Tuning a nanobody against a bacterial peroxiredoxin

The starting design is a nanobody with no settled way of sitting on its target, a peroxiredoxin from Actinomycetota. All structures and binding effects described here are computed predictions, and none comes from an experiment.

Target sequence: MSKAAISLTTGLEDAEKVTVAFLVAVGAAEAGRETLMFLTKEAVRLAVEGFPRAVACDGCPPLSDLMDRYAAAGGRYIACGVCVKAKAIDAATLLPNAEVAGTVQLWEWIGDEGATTFSF

Starting nanobody: EVQLVESGGGLVQPGRSLTLSCAASGFTVGNNLMGWYRQAPGKQRELVAAIAGSNIAYADSVKGRFTISRDNAKNSIYLQMNSLRPEDTALYYCAAYPKDRDSELYWGQGTQVTVSS

The predicted pose of the binder on its target:
Amino acid sequence: MSKAAISLTTGLEDAEKVTVAFLVAVGAAEAGRETLMFLTKEAVRLAVEGFPRAVACDGCPPLSDLMDRYAAAGGRYIACGVCVKAKAIDAATLLPNAEVAGTVQLWEWIGDEGATTFSF
Amino acid sequence: EVQLVESGGGLVQPGRSLTLSCAASGFTVGNNLMGWYRQAPGKQRELVAAIAGSNIAYADSVKGRFTISRDNAKNSIYLQMNSLRPEDTALYYCAAYPKDRDSELYWGQGTQVTVSS
Repeated sequence: MSKAAISLTTGLEDAEKVTVAFLVAVGAAEAGRETLMFLTKEAVRLAVEGFPRAVACDGCPPLSDLMDRYAAAGGRYIACGVCVKAKAIDAATLLPNAEVAGTVQLWEWIGDEGATTFSF
Repeated sequence: EVQLVESGGGLVQPGRSLTLSCAASGFTVGNNLMGWYRQAPGKQRELVAAIAGSNIAYADSVKGRFTISRDNAKNSIYLQMNSLRPEDTALYYCAAYPKDRDSELYWGQGTQVTVSS
């Protein structure tokens, strides 16, 4: 079963986009795909423990529930190191399934077998 | 009982400033996730600013103009709103997600901000 890589650049500023990105990621991970979310720009804040609870929109499933399902299904994050540093995010506050890394680690994860990709 | 009480709203002219306050009771603000949201007539409620520990986020539309801050001695958060525009007219809500209160997000009643000539 092919891997899935979801790129997300948007954080708290667009609750609907974030929610849709997580629905796709949860769908992939729960289907048994190795799944990675590559977080850049404002999206790196979504990897900070507790902080995603500020994502709220009417009619959206709770993001915290989606993130719990994602973790339970073995989903992972790479939080872009350049973005984490630029935003002065304390790496010790990141989720257990989040890694601070860059594009080299992303391509190593994708490997030669490739991945189905989505961009948000 | 968790309570959030907003204050500081009002009618102001474009280009002016306001400071909103949110006094919390029933829990300690501490490093808990707190935020300001707003809802304009006919629109969905949107995030304005959020703070959790040292992490702060702003909506793009207010970045550079609004500043969220926390004062743990007063168990309060604030929203400093500078260079106000008519588009900032909305009911502003304080919100909290205290770690020790299950998974519920708590809301204040809101304070009206109206930016008009």

Residues are numbered sequentially along each chain, without an antibody numbering scheme. Each step makes one or two swaps in the current lead, the best-ranked design so far, and is judged against it.

The first step, Tyr97→Asp in the binder's CDR3 loop, is predicted to strengthen binding greatly. The nanobody now takes a definite position, with Asp97 lying against the target's Arg53 and forming a salt bridge to it. Pairing a short acidic side chain with that positive charge probably gives the loop an anchor. This variant becomes the current lead.

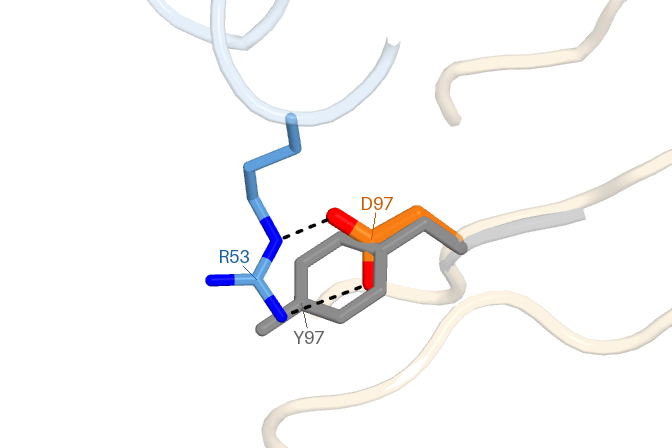
Tyr97→Asp beside target Arg53, with the old side chain in gray, the new one in orange and the target in blue. These views use one predicted model apiece and draw its polar contacts as dashes; the text counts only contacts that most of the models share.

Next, Ala52→Glu in CDR2 and Asp97→Glu together have a strongly negative predicted effect. Ala52 had rested on the target's Phe51 and Asp97 had paired with its Arg53, but the variant cannot be placed reliably. A charged group may fit poorly against the aromatic ring, though either swap could be responsible. Neither is kept.

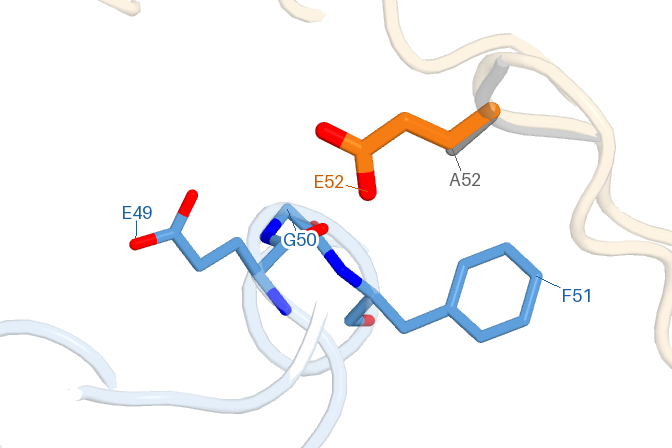
Ala52→Glu, overlaid on the earlier design's pose, near target Glu49, Gly50 and Phe51.

Ala57→Tyr in CDR2 is predicted to be beneficial. Alanine touches the target's Arg45 and Phe51, while tyrosine keeps both and also reaches its Leu12 and Glu42. The large ring seems to cover surface that a methyl group leaves open, and Tyr57 is carried forward.

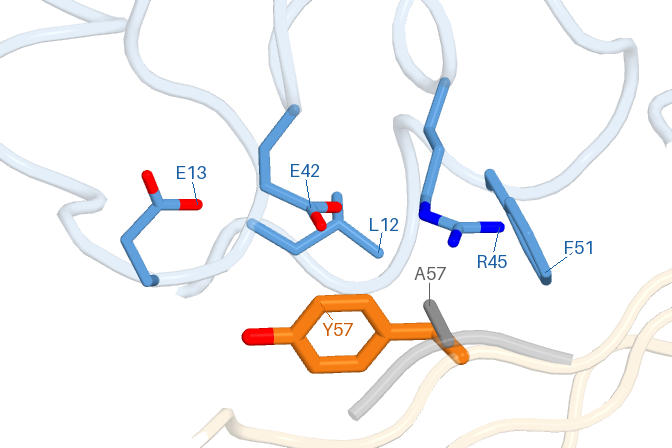
Ala57→Tyr with target Leu12, Glu13, Glu42, Arg45 and Phe51.

In the same loop, Asn55→Glu is predicted to weaken binding. Both side chains lie against the target's Val48 and Phe51. Glutamate adds contact with target Ile89 and a hydrogen bond to the backbone of Asp90, but gives up the bond to Thr93. That loss, or an extra negative charge near an aspartate, may outweigh the gains, and Asn55 stays.

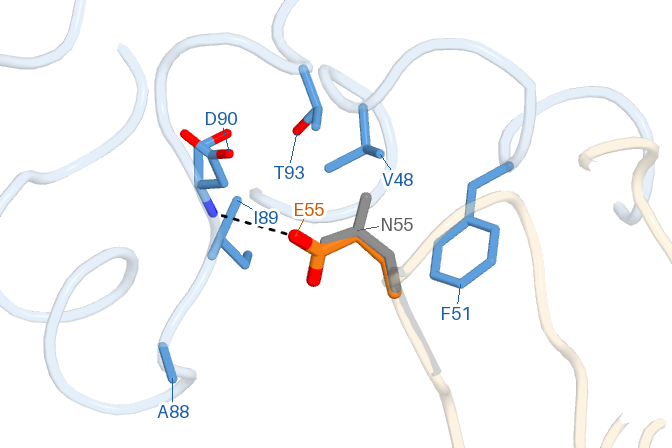
Asn55→Glu among target Val48, Phe51, Ile89, Asp90 and Thr93.

For Gly53→His in CDR2 combined with Asp102→Ser in CDR3, the predicted effect is positive. Where glycine had no lasting contact, His53 nestles against the target's Glu49 and Thr93 and hydrogen-bonds to Glu49. Position 102 keeps its backbone hydrogen bond to target Arg53.

Elsewhere, binder Lys99 gains a salt bridge to target Glu49, Leu33 meets target Gly50, and Asn55 bonds to the backbone of target Asp90. Binder Asp60 no longer sits near the like-charged target Glu42, although Tyr57 leaves target Phe51. Histidine makes the more visible change, but the credit belongs to the pair, and both enter the current lead.

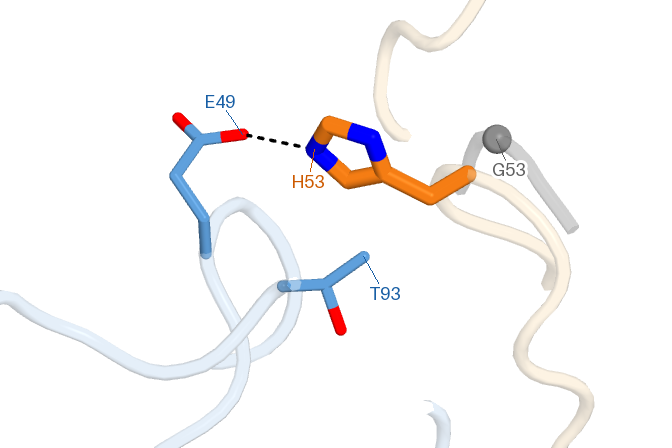
Gly53→His with target Glu49 and Thr93.

Asp97→His is predicted to be deleterious and is dropped. Histidine still touches target Arg53, but a hydrogen bond replaces the salt bridge. The backbones of binder Ser102 and Ser103 also let go of that arginine, and His53 loses its bond to target Glu49. A mostly neutral ring appears to be a poor substitute for a negative charge.

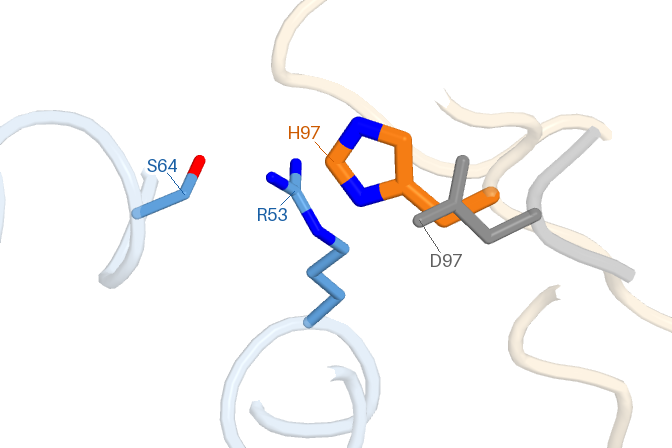
Asp97→His with target Arg53 and Ser64.

Restoring the starting residue with Asp97→Tyr is predicted to weaken binding sharply. Tyrosine leans on target Arg53 and bonds to its backbone, but cannot form the salt bridge. Binder Leu105 comes away from that arginine, and His53 from target Glu49. Contact alone seems insufficient here, so aspartate remains.

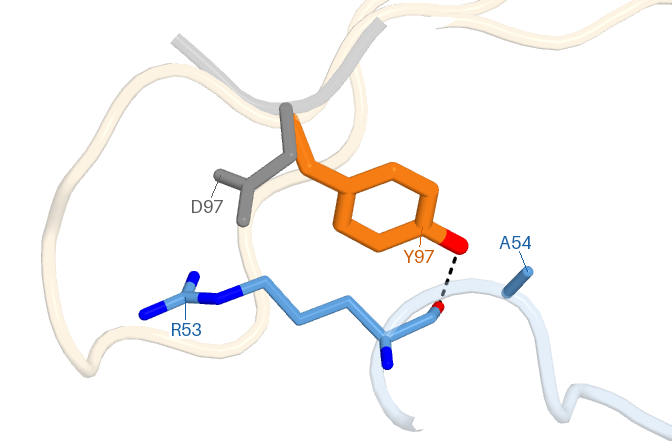
Asp97→Tyr with target Arg53 and Ala54.

Glu104→Asp, further along CDR3, is predicted to be neutral. Either acid only grazes target Arg53, so shortening the side chain presumably changes little. The current lead keeps Glu104.

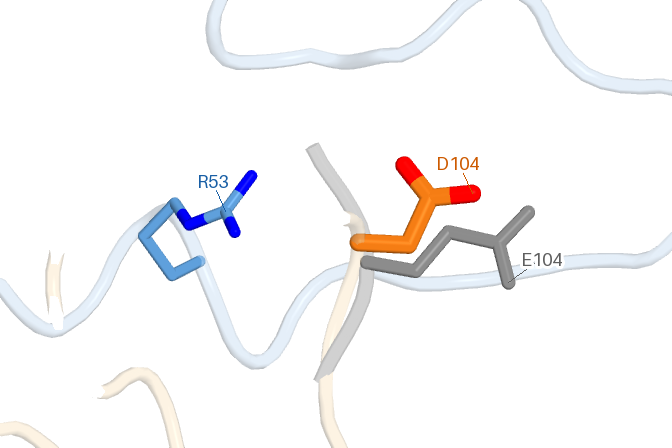
Glu104→Asp with target Arg53.

In CDR1, Leu33→Gln has a large negative predicted effect. Leucine spans the target's Gly50, Phe51, Arg53 and Ala54, and glutamine keeps all but Phe51. Binder Ser102, Ser103 and Leu105 lose their hold on target Arg53, which new contacts from Tyr57 to target Phe51 and Ser103 to target Asp65 do not offset. A polar amide probably suits this greasy patch poorly, and the swap is discarded.

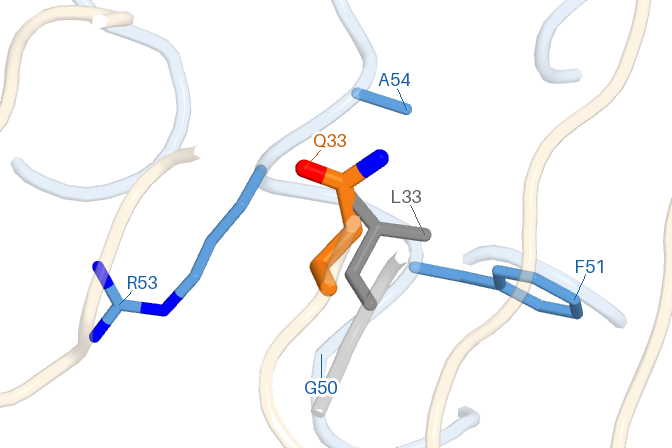
Leu33→Gln against target Gly50, Phe51, Arg53 and Ala54.

Leu105→Pro in CDR3 is predicted to be strongly deleterious. Leucine rests against target Arg53, whereas proline has no stable contact. Hydrogen bonds also vanish between binder Tyr37 and the target's Ala54 backbone, His53 and target Glu49, and Ser103 and target Arg53. Proline restricts the backbone and may reshape the loop. Leu105 is retained.

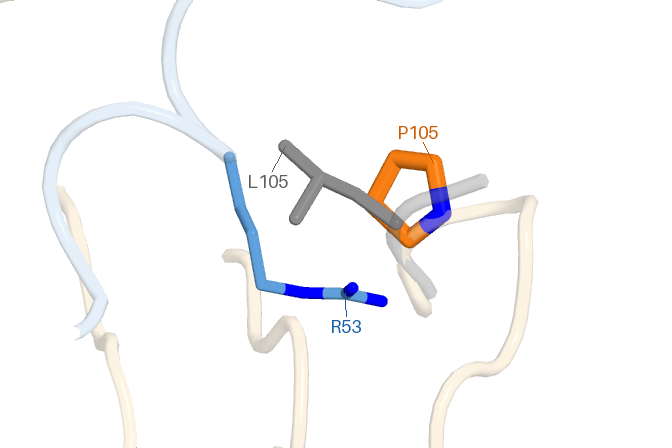
Leu105→Pro with target Arg53.

Ile56→Phe in CDR2 is predicted to strengthen binding. Both residues bond to target Arg45 through their own backbone, so the direct contacts do not explain the gain. Binder Ala50 now touches target Phe51, which hints at a small shift in how the loop sits. Phe56 joins the current lead.

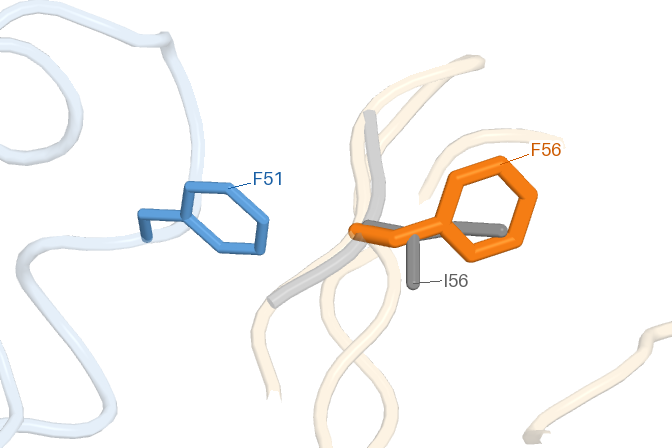
Ile56→Phe with target Phe51.

Taken together, Phe56→Tyr and Ser103→Thr are predicted to leave binding about the same. Position 56 keeps its backbone bond to target Arg45, while position 103 trades its backbone bond to target Arg53 for contact with target Pro62. Binder Ser54 gains a hydrogen bond to target Asp90, and Ala50 leaves target Phe51. These exchanges may cancel out, and neither swap is adopted.

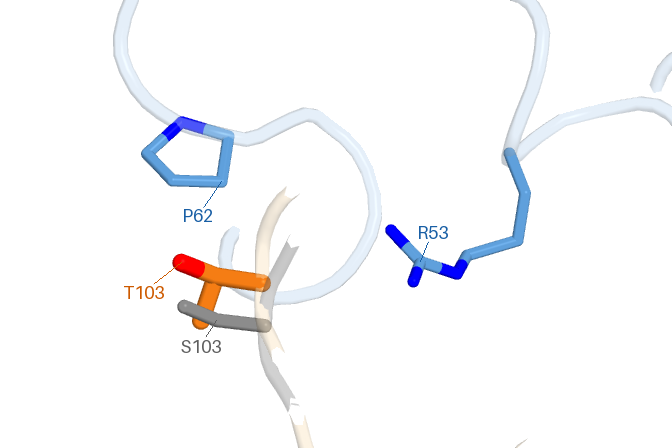
Ser103→Thr with target Arg53 and Pro62.

The predicted effect of His53→Arg in the binder's CDR2 is strongly negative. The new arginine still touches target Thr93 and even forms a salt bridge with target Glu49, but it lacks histidine's snug fit against that glutamate. Around target Phe51, binder Tyr57 gains contact as Ala50 loses it. Shape may matter more than charge at this spot, and His53 stays.

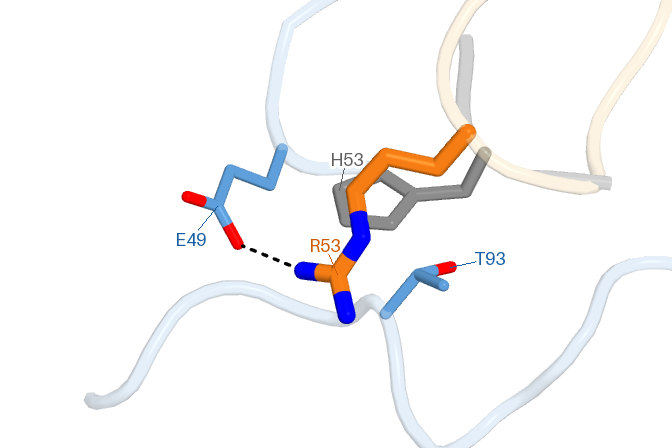
His53→Arg with target Glu49 and Thr93.

Asp97→Glu, this time alone, is predicted to weaken binding. Glutamate carries the same charge and still touches target Arg53, yet the salt bridge is gone. Binder Pro98 and Arg101 pick up contacts with that arginine, while His53 and Lys99 lose their bonds to target Glu49. The extra methylene probably puts the charge in the wrong place, and the current lead is unchanged.

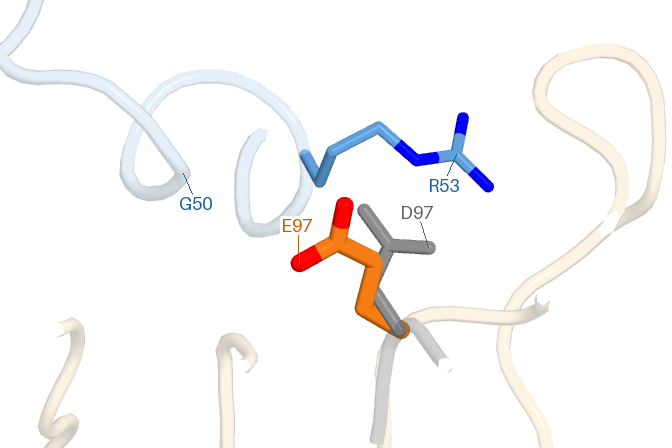
Asp97→Glu with target Gly50 and Arg53.

Pairing Leu33→Ser in CDR1 with Ser54→Phe in CDR2 is predicted to be highly deleterious. Ser33 touches target Gly50 and bonds to its backbone, but no longer reaches the target's Phe51, Arg53 or Ala54. Ser54 had only brushed target Asp90, and Phe54 finds no steady partner. CDR3 also loses its salt bridge to target Glu49 and its serine backbone bonds to target Arg53. Losing leucine's bulk is a plausible cause, though this step cannot separate the swaps. Both are dropped.

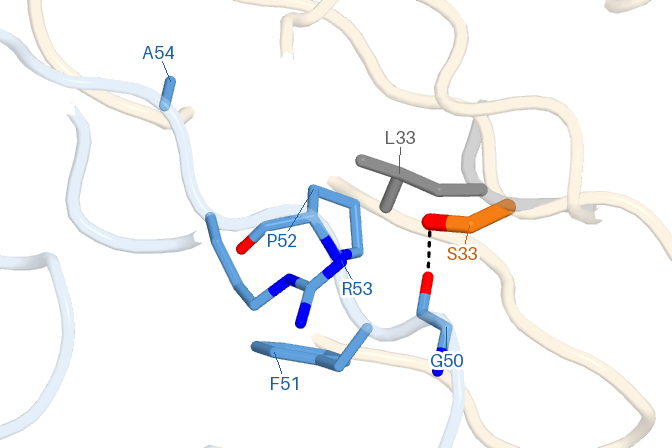
Leu33→Ser with the target stretch from Gly50 to Ala54.

Asp97→His, now tried in the lead that carries Phe56, has a large negative predicted effect. The salt bridge to target Arg53 again becomes a hydrogen bond, and the same bonds from binder His53, Ser102 and Ser103 disappear. The contacts do not show why the penalty is greater this time. Asp97 stays in place.

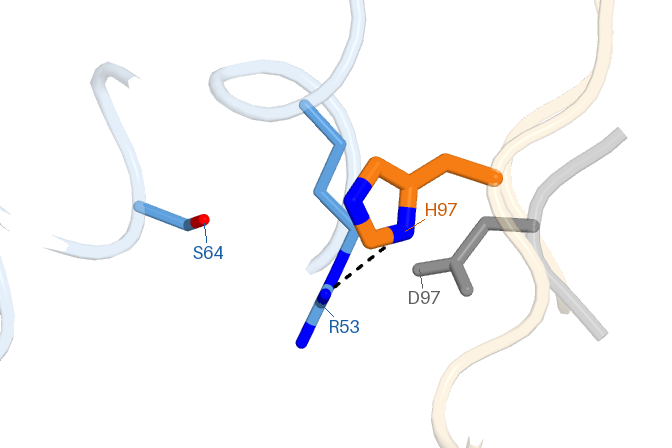
Asp97→His shown with target Arg53 and Ser64.

Lys99→Tyr in CDR3 is predicted to weaken binding greatly. Lysine forms a salt bridge with target Glu49, while tyrosine makes no lasting contact. Binder His53 also loses its bond to that glutamate, and Ser103 its bond to target Arg53. A long, positively charged side chain seems to suit this position, so lysine is kept.

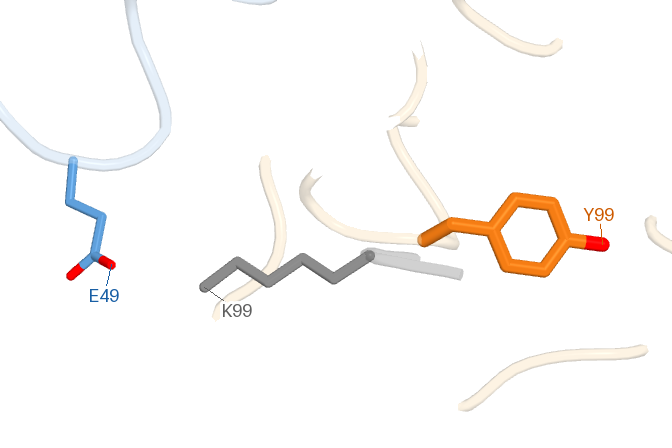
Lys99→Tyr with target Glu49.

For Leu33→His, the predicted effect is strongly negative. Histidine touches the target's Gly50 and Arg53 but misses its Phe51 and Ala54, and binder His53 and Ser103 lose their hydrogen bonds to the target. As with glutamine and serine, a more polar residue fails to meet Phe51, which suggests a need for leucine's hydrophobic shape. Leucine remains.

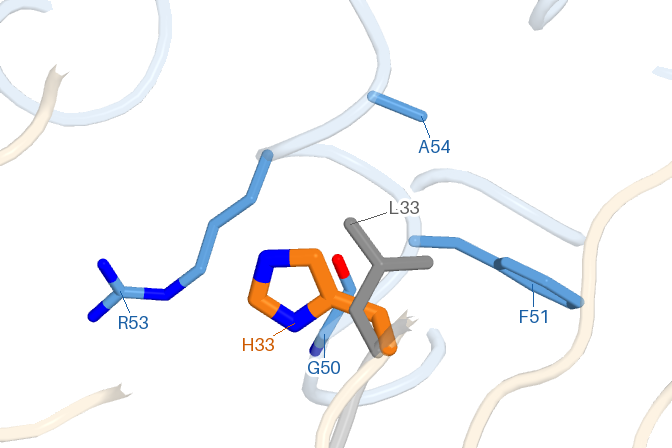
Leu33→His with target Gly50, Phe51, Arg53 and Ala54.

Ala50→Tyr in CDR2 is predicted to be severely deleterious. Tyrosine keeps alanine's contact with target Phe51 and adds target Ala54, but binder Leu33 loses those very partners. His53 also loses its bond to target Glu49, and binder Asp60 moves close to the like-charged target Glu42. The ring appears to crowd out a useful neighbor, and the swap is set aside.

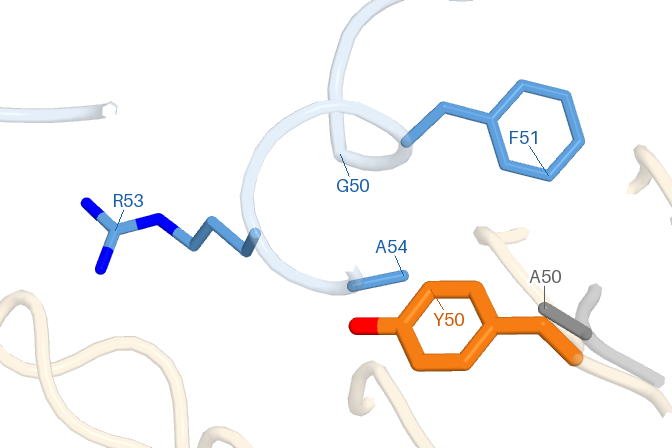
Ala50→Tyr with target Gly50, Phe51, Arg53 and Ala54.

The best design overall carries Gly53→His, Ile56→Phe, Ala57→Tyr, Tyr97→Asp and Asp102→Ser. It ranks far above the start, and its interface is predicted with confidence.

Final nanobody: EVQLVESGGGLVQPGRSLTLSCAASGFTVGNNLMGWYRQAPGKQRELVAAIAHSNFYYADSVKGRFTISRDNAKNSIYLQMNSLRPEDTALYYCAADPKDRSSELYWGQGTQVTVSS

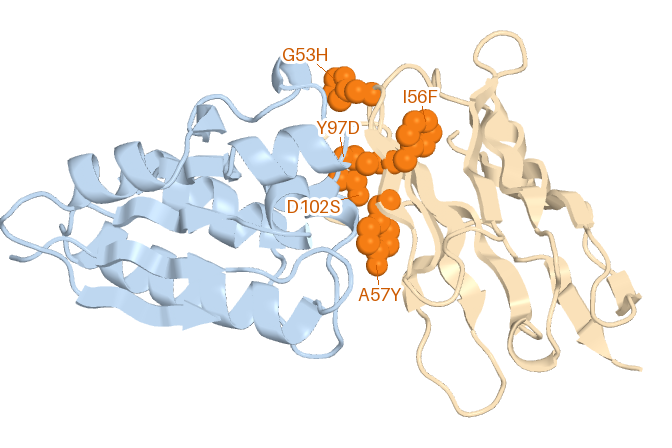
The whole final complex, with the target in pale blue, the binder in pale orange and side chains that differ from the start as orange spheres.

The predictions favor a binder built around the target's Glu49, Phe51 and Arg53. The arginine is best met by aspartate at binder position 97, where both charge and length seem to count, supported by backbone bonds from Ser102 and Ser103. Target Glu49 is well served by a compact histidine at 53 and a positive lysine at 99. Around target Phe51, the favored binder residues are a hydrophobic Leu33, small alanines at 50 and 52, and a neutral Asn55 that also bonds to the target's Asp90 and Thr93.

Aromatic rings are favored at binder positions 56 and 57, with Tyr57 covering the target's Leu12 and Arg45. The framework adds support, with Tyr37, Leu47 and Lys63 meeting the target's Ala54, Leu12 and Glu42 respectively. The predictions argue against polar residues at binder position 33, bulk at 50, arginine at 53, glutamate at 55 and proline at 105, and against giving up the salt bridges at 97 and 99.